# Side-chain substitutions in a minibinder against a Streptomyces YD repeat protein

The target was a YD repeat-containing protein from Streptomyces.

Target sequence: MDVELTYDMLGARLRGIGSAAITYDQLGNRPRTLGSWTLEYDRLGTRLRSVGAAEITYSRWAGLPRTVGQWSCTHSKVASRLLCIGLLELRYDQLGSRVRAIGPLEIFYDRLGSRPHRVRLPGEAEALSDDLLLALFLVLYWQDERAAAAERR

Starting minibinder sequence: MSLMEIVSSIYGAFLALRRRGRSDEEIYRRLKKVMSMYSPRERRELRRLMYRLPKDRRFQRIVERVMRELR

A model of the two together, with the target as the first chain:
Amino acid sequence: MDVELTYDMLGARLRGIGSAAITYDQLGNRPRTLGSWTLEYDRLGTRLRSVGAAEITYSRWAGLPRTVGQWSCTHSKVASRLLCIGLLELRYDQLGSRVRAIGPLEIFYDRLGSRPHRVRLPGEAEALSDDLLLALFLVLYWQDERAAAAERR
Amino acid sequence: MSLMEIVSSIYGAFLALRRRGRSDEEIYRRLKKVMSMYSPRERRELRRLMYRLPKDRRFQRIVERVMRELR
Repeated sequence: MDVELTYDMLGARLRGIGSAAITYDQLGNRPRTLGSWTLEYDRLGTRLRSVGAAEITYSRWAGLPRTVGQWSCTHSKVASRLLCIGLLELRYDQLGSRVRAIGPLEIFYDRLGSRPHRVRLPGEAEALSDDLLLALFLVLYWQDERAAAAERR
Repeated sequence: MSLMEIVSSIYGAFLALRRRGRSDEEIYRRLKKVMSMYSPRERRELRRLMYRLPKDRRFQRIVERVMRELR
């Protein structure tokens, strides 16, 4: 099945994953909800601490995601590249810059940019599971955070 | 959606593009495309409401450029 990713009027911010809407603060630059899940941030407002009931922890020194709810995260030894969230293996494109798949879920980017516009779940699935929705959102969220951090120098 | 909600959404999108290091020219092109969908009267009101946003010199410059080009 195919699930569309929808964006705001300028094509800048993710607004939805299929039927799961993403809301932002009134003048905001951070996601506030994903479907029925509330997003919480740390005291400084800089790191995502939880999505619904799934609490996110980070490594002390590098700030890499360490756990998501009950899932453990793994990273590459050299580049701090996220490899797995629980049992969901991340696969990257040839340049290693964009996540192309999360477990069974395939991610498709628009032709001219690095913006994901659609995801595909093979087989007879009728909807994204909560686990896949959560994993997809987090992967895209962290991918964007790393790109933004690189631009700050 | 109300005109103020439109303005807030545009500013949020601008912040995201800025954070990603997108050029003023790219942001201008995207904003011009969106603003061209509104009538001249609507664009004047949207421009007025944009001054209720937190002061942002870069955003205001791009907005003014769009308004000049679309009259």

All structures and binding outcomes described here were predicted by computation, and none was measured in an experiment.

## Round 1

With binder serine 9 changed to glutamine and glycine 12 to tyrosine, binding was predicted to be poorer than for the starting design. Both positions lay in the first helix. Neither design could be placed reliably on the target, so no contacts explained the difference. The starting design remained the running best.

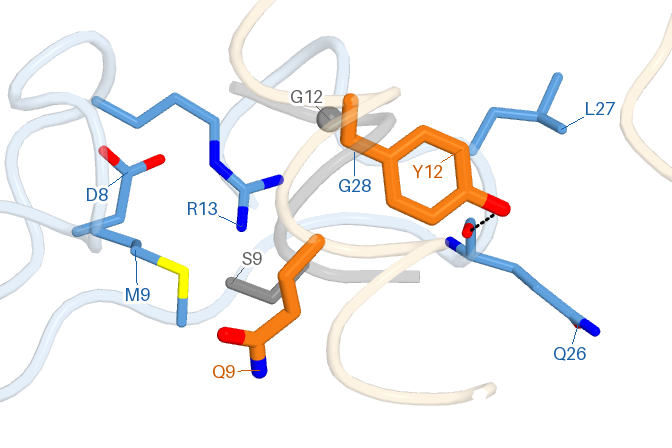
Serine 9 to glutamine and glycine 12 to tyrosine, with old side chains gray, new ones orange, and target residues, including Asp8, Met9, Arg13 and Leu27, blue. Each close-up shows one of several predicted models, with close polar atoms joined by dashes; the text counts only contacts that most of the models share.

## Round 2

With the substitution of serine 8 to lysine in place, modelled binding was weaker than for the running best. A long, positive side chain replaced a small polar one in the first helix, but the binder's placement stayed uncertain, leaving the cause unknown.

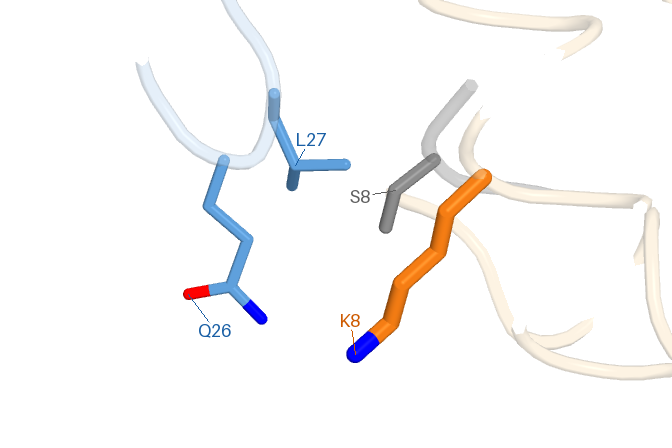
Serine 8 to lysine, with target Gln26 and Leu27.

## Round 3

Next came alanine 13 to glycine together with tyrosine 38 to phenylalanine. The pair helped predicted binding and was carried forward.

The binder now took up a defined position. Its Gly13, in the first helix, lay lightly against target Asp8, Leu10, Ala12 and Arg13, while its Phe38, in a loop, rested on target Met9. Losing a methyl group may have let the helix approach this target loop, and losing a hydroxyl may have suited the nonpolar methionine. This round could not separate the two effects.

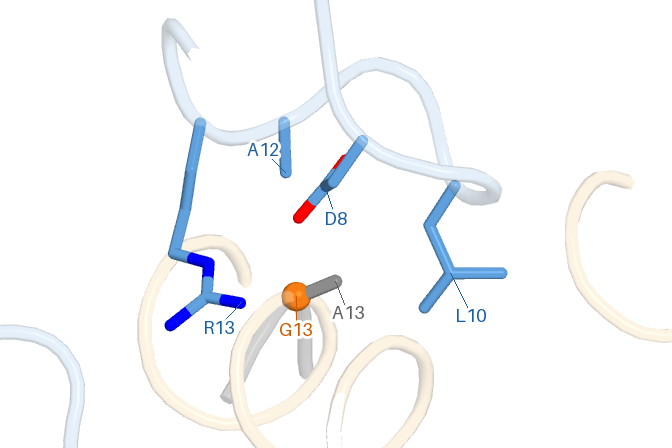
Alanine 13 to glycine, with target Asp8, Leu10, Ala12 and Arg13.

## Round 4

Arginine 20 to glutamate, compared with the running best, was predicted to reduce affinity. Binder Arg20, in the first helix, had formed a salt bridge with target Asp144 and a hydrogen bond to the backbone of target Ala12. With glutamate, the binder had no dependable placement. The reversed charge probably repelled Asp144, and glutamate could not donate the hydrogen bond.

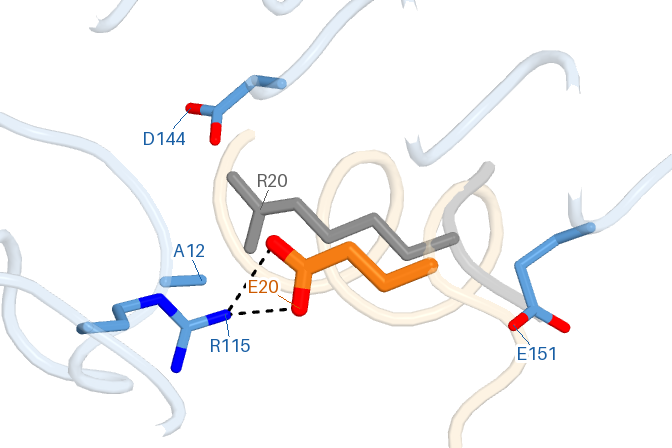
Arginine 20 to glutamate, with target Ala12, Arg115, Asp144 and Glu151.

## Round 5

Glycine 13 to proline seemed, in the prediction, to hurt binding. Glycine's light contact with the target loop gave way to an unresolved arrangement. Proline lacks the amide hydrogen used within a helix and adds a rigid ring, so it may have distorted the helix or crowded the loop.

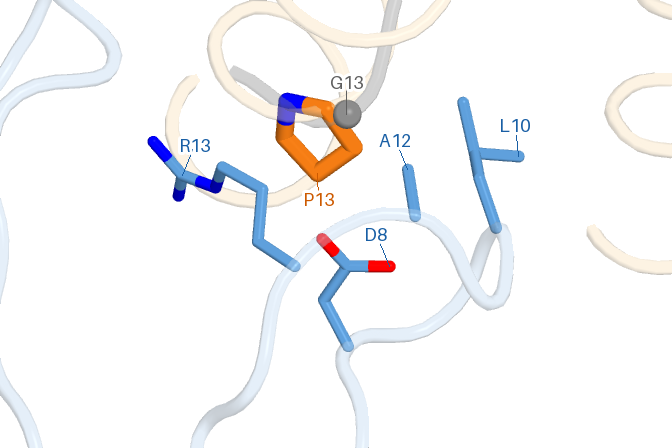
Glycine 13 to proline, with target Asp8, Leu10, Ala12 and Arg13.

## Round 6

If glycine 13 was changed to tyrosine, binding was expected to be poorer. The ring settled against target Leu10 and Ala12, which glycine had only grazed, but the binder shifted.

Binder Met1 gained contact with target Met9, and binder Gly12 and Arg19 made backbone hydrogen bonds to target Asn29 and Arg152, respectively. Meanwhile, binder Ala16 lost target Arg13, and binder Leu17 lost target Leu10 and Ala12. Making room for the ring apparently cost more than the new contacts returned.

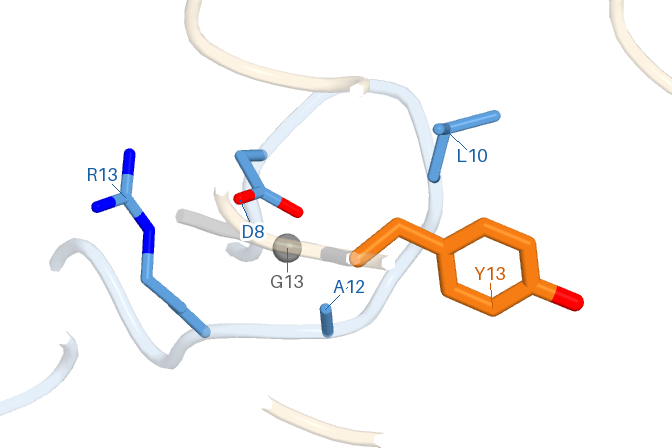
Glycine 13 to tyrosine, with target Asp8, Leu10, Ala12 and Arg13.

## Round 7

With serine 9 changed to aspartate, predicted binding was far stronger than for the running best, and the substitution was kept.

Serine had only brushed target Asp8, Met9 and Arg13. Aspartate formed salt bridges with target Arg13 and Arg15 and fitted against target Asp8 and Met9. It also hydrogen-bonded to the backbone of Met9, while its own backbone bonded to Arg13. These interactions presumably outweighed the cost of placing a negative charge near Asp8.

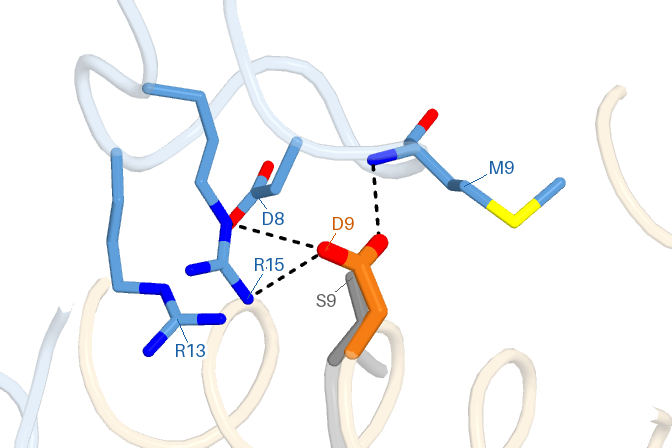
Serine 9 to aspartate, with target Asp8, Met9, Arg13 and Arg15.

## Round 8

The next substitution was glycine 13 to alanine. It hurt predicted binding greatly. Alanine made fuller contact with target Asp8 and Leu10 than glycine had, but binder Ile10 and Leu31 both lost their hold on target Leu10. Even a methyl group seemed enough to disturb the surrounding fit. This reversal isolated one substitution from round 3 and showed that glycine mattered in its own right.

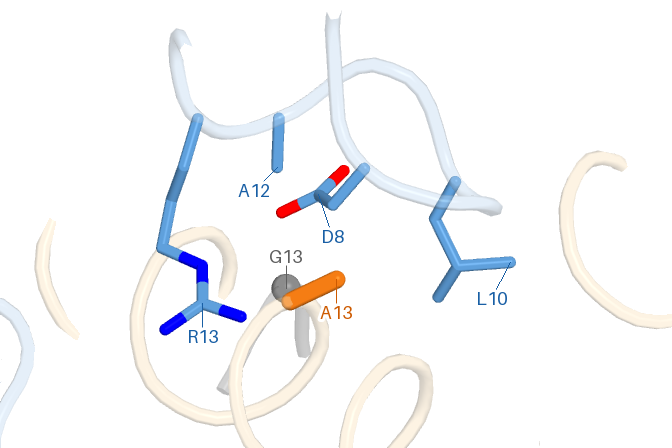
Glycine 13 to alanine, with target Asp8, Leu10, Ala12 and Arg13.

## Round 9

Aspartate 9 to tyrosine, compared with the running best, was predicted to reduce affinity sharply. The binder could no longer be positioned with confidence. A bulky, neutral ring could not replace the salt bridges to target Arg13 and Arg15, which likely contributed to the loss.

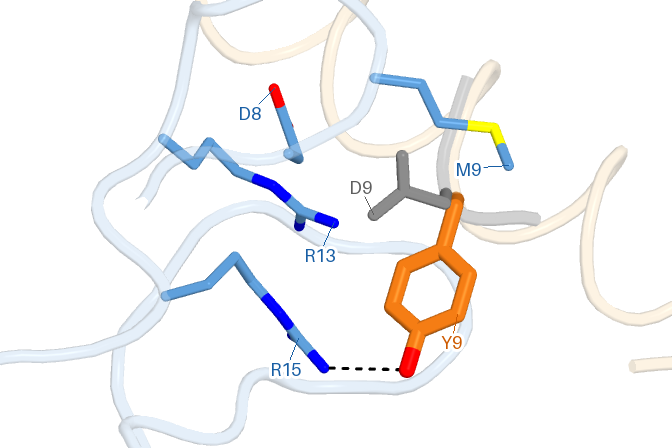
Aspartate 9 to tyrosine, with target Asp8, Met9, Arg13 and Arg15.

## Round 10

Glycine 13 to valine appeared to hurt modelled binding badly. Where glycine had skimmed the target loop, the branched side chain left the binder without a clear placement. Proline, tyrosine, alanine and valine had all fared worse than glycine, suggesting that this spot had little room for any side chain.

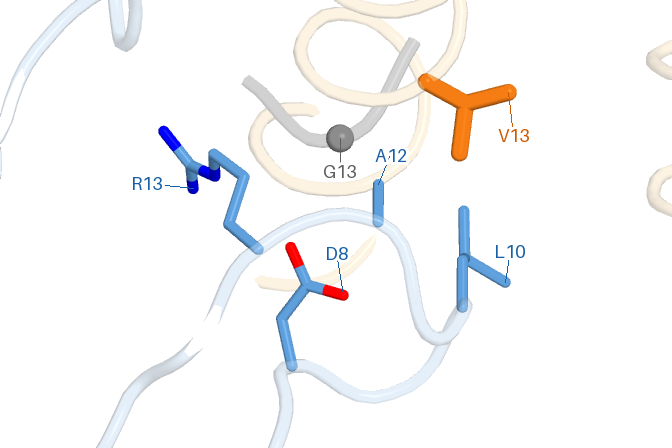
Glycine 13 to valine, with target Asp8, Leu10, Ala12 and Arg13.

## Round 11

If tyrosine 11 was changed to isoleucine and phenylalanine 14 to valine, binding was expected to be far poorer. In the binder's first helix, position 11 lost its faint contact with target Leu27, while Val14 engaged target Leu10 more than phenylalanine had. These small changes did not explain so large a drop. Both new residues branch at the beta carbon and might have weakened the helix, but neither was tested alone.

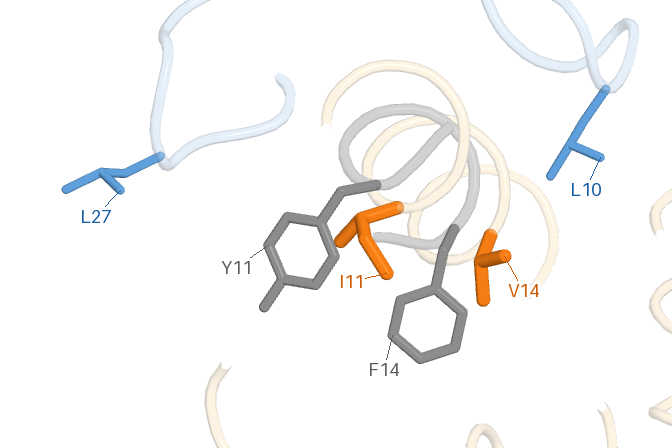
Tyrosine 11 to isoleucine and phenylalanine 14 to valine, with target Leu10 and Leu27.

## Round 12

With aspartate 9 changed to glutamine and leucine 53 to alanine, computed binding was far weaker than for the running best. Glutamine kept the packing against target Asp8 and Met9 and the hydrogen bond to the Met9 backbone, but lost the salt bridges and the backbone bond to target Arg13. Binder Ala53, in the third helix, met target Leu27, whereas leucine had made no lasting contact.

Elsewhere, binder Tyr11 and Leu15 gained packing against target Leu27 and Gly28, respectively, and binder Ile10 lost target Leu10. Binder Arg30 lost its bond to target Gly11 and its closeness to the like-charged target Arg115. Removing the charge at position 9 was a plausible cause, consistent with rounds 7 and 9, though the second substitution could have contributed.

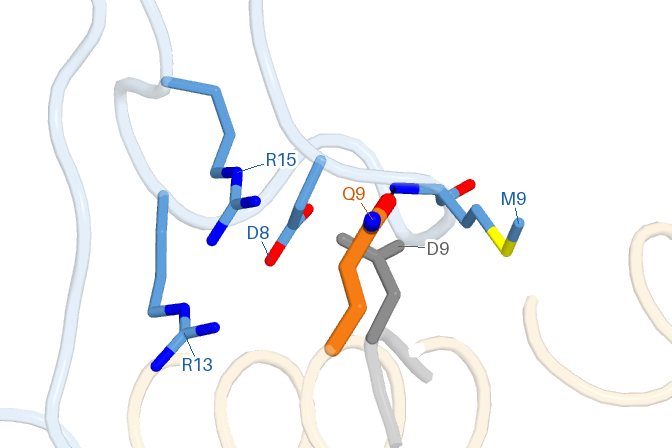
Aspartate 9 to glutamine, with target Asp8, Met9, Arg13 and Arg15.

## Round 13

This round concerned arginine 30 to leucine. It hurt predicted binding. From the second helix, binder Arg30 had lain against target Leu10 and hydrogen-bonded to the backbone of target Leu10 and Gly11. Leucine kept only a glancing contact with Leu10. Losing those interactions probably mattered more than relieving any repulsion from nearby target Arg115.

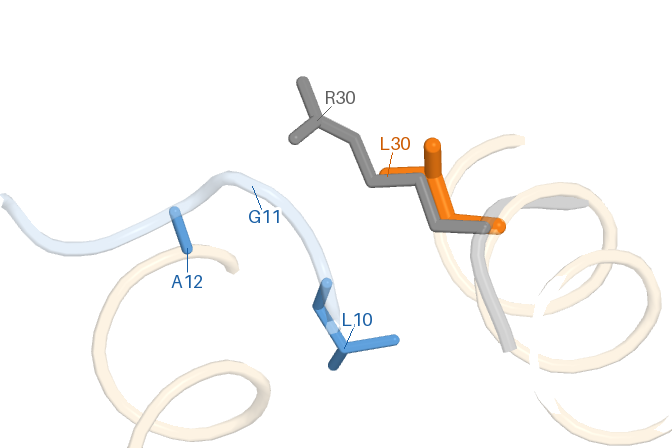
Arginine 30 to leucine, with target Leu10, Gly11 and Ala12.

## Round 14

Tyrosine 51 to phenylalanine, compared with the running best, was predicted to enhance affinity, and it was carried forward. Neither residue, in the third helix, touched the target consistently, although binder Leu15 gained contact with target Gly28. Removing the hydroxyl may have adjusted the binder's internal packing, but no direct contact explained the gain.

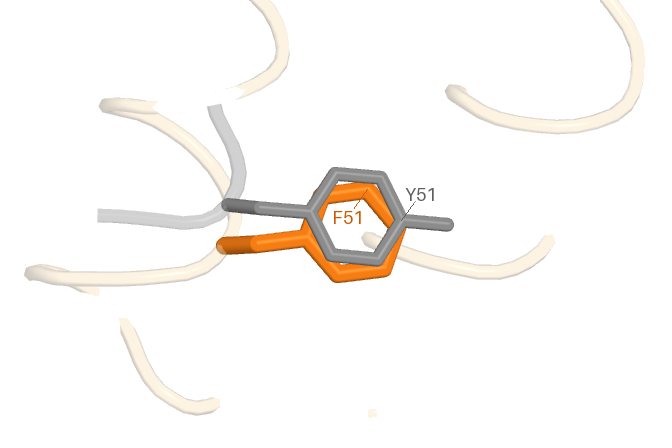
Tyrosine 51 to phenylalanine, with no target residue near enough to be drawn.

## Round 15

Valine 34 to methionine seemed to hurt computed binding severely. Both side chains reached target Met9 from the second helix. With methionine, however, binder Ile10 lost its packing against target Met9, as did binder Arg30 against target Leu10. The longer side chain may have displaced its neighbours.

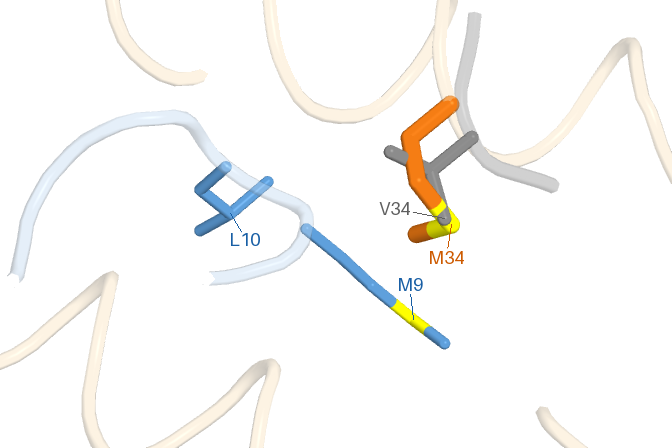
Valine 34 to methionine, with target Met9 and Leu10.

## Round 16

If valine 34 was changed to aspartate, binding was expected to be far poorer. Contact with target Met9 persisted, so the contacts alone gave no explanation. Holding a charge against a nonpolar side chain was probably costly. Together with round 15, this suggested that the position needed both compactness and hydrophobicity.

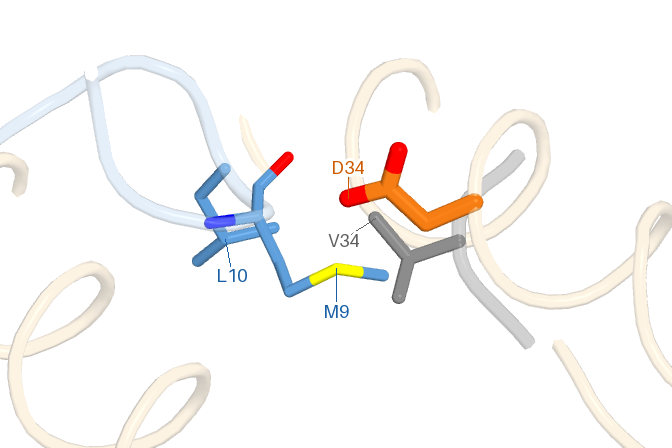
Valine 34 to aspartate, with target Met9 and Leu10.

## Round 17

With tyrosine 28 changed to phenylalanine and leucine 53 to histidine, predicted binding was about the same as for the running best. Binder position 28, in the second helix, had no persistent target contact before or after, and binder His53 only just reached target Leu27. Such marginal involvement fitted the neutral outcome, and the pair was not kept.

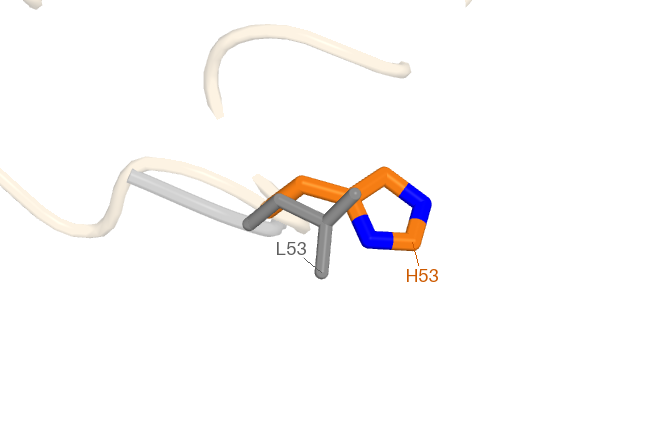
Leucine 53 to histidine, with no target residue near enough to be drawn.

## Round 18

Next came tyrosine 11 to valine with proline 54 to isoleucine. The pair hurt predicted binding. In the running best, binder Tyr11 now rested against target Leu27, which valine only grazed. Binder Ile54, in a loop, lost proline's slight contact with the same leucine.

Binder Leu15 moved from target Gly28 to Leu27, binder Leu53 also met Leu27, and binder Arg19 reached target Asn29. However, binder Ser8 lost its hydrogen bond to the backbone of target Gln26, and binder Ile10 lost target Met9. The exchange appeared unfavorable, though neither substitution could be blamed alone.

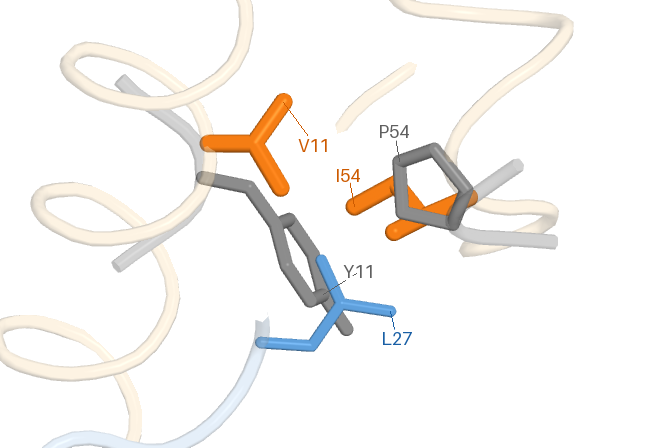
Tyrosine 11 to valine and proline 54 to isoleucine, with target Leu27.

## The overall best design

The best design came from round 14. It carried serine 9 to aspartate, alanine 13 to glycine, tyrosine 38 to phenylalanine and tyrosine 51 to phenylalanine. Its predicted binding was far better than that of the starting design, and its interface was modelled with confidence.

Final sequence: MSLMEIVSDIYGGFLALRRRGRSDEEIYRRLKKVMSMFSPRERRELRRLMFRLPKDRRFQRIVERVMRELR

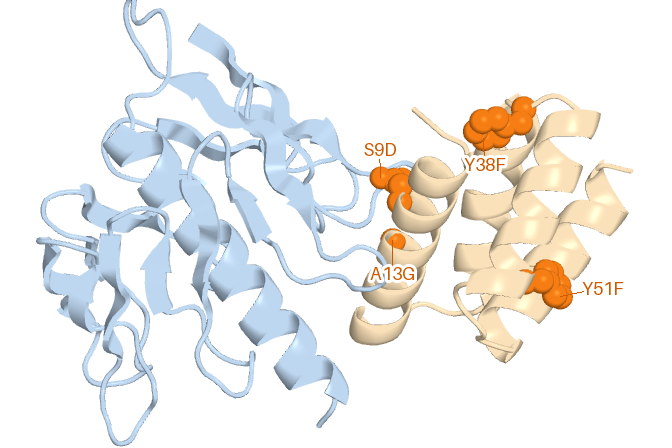
The whole final complex, with the target pale blue, the binder pale orange and the side chains that differ from the start as orange spheres.

## What this target wanted from a binder

The predictions favored a helix lying close against the target loop from Asp8 to Arg13. Binder position 13 did best as glycine, and position 9 as aspartate, which in the final model paired with target Arg15 and hydrogen-bonded to target Met9 and Arg13.

They also favored nonpolar cover for target Met9 and Leu10, supplied by binder Met1, Ile6, Ile10, Leu17, Leu31 and a compact Val34. Arginines suited binder positions 20 and 30, where they bonded to the target loop's backbone. Binder Arg20 also paired with target Asp144, and binder Arg19 with target Asp144 and Glu145. Binder Ser8, Tyr11 and Leu15 held a second target loop, from Gln26 to Gly28. Away from the interface, phenylalanine was preferred to tyrosine at binder position 51, while the contribution of binder Phe38 was never isolated.

The predictions argued against adding a side chain at binder position 13, removing the negative charge at 9, replacing the arginine at 20 or 30, and putting a longer or charged residue at 34. Closer contact at one position was often a poor trade when the packing around it came loose.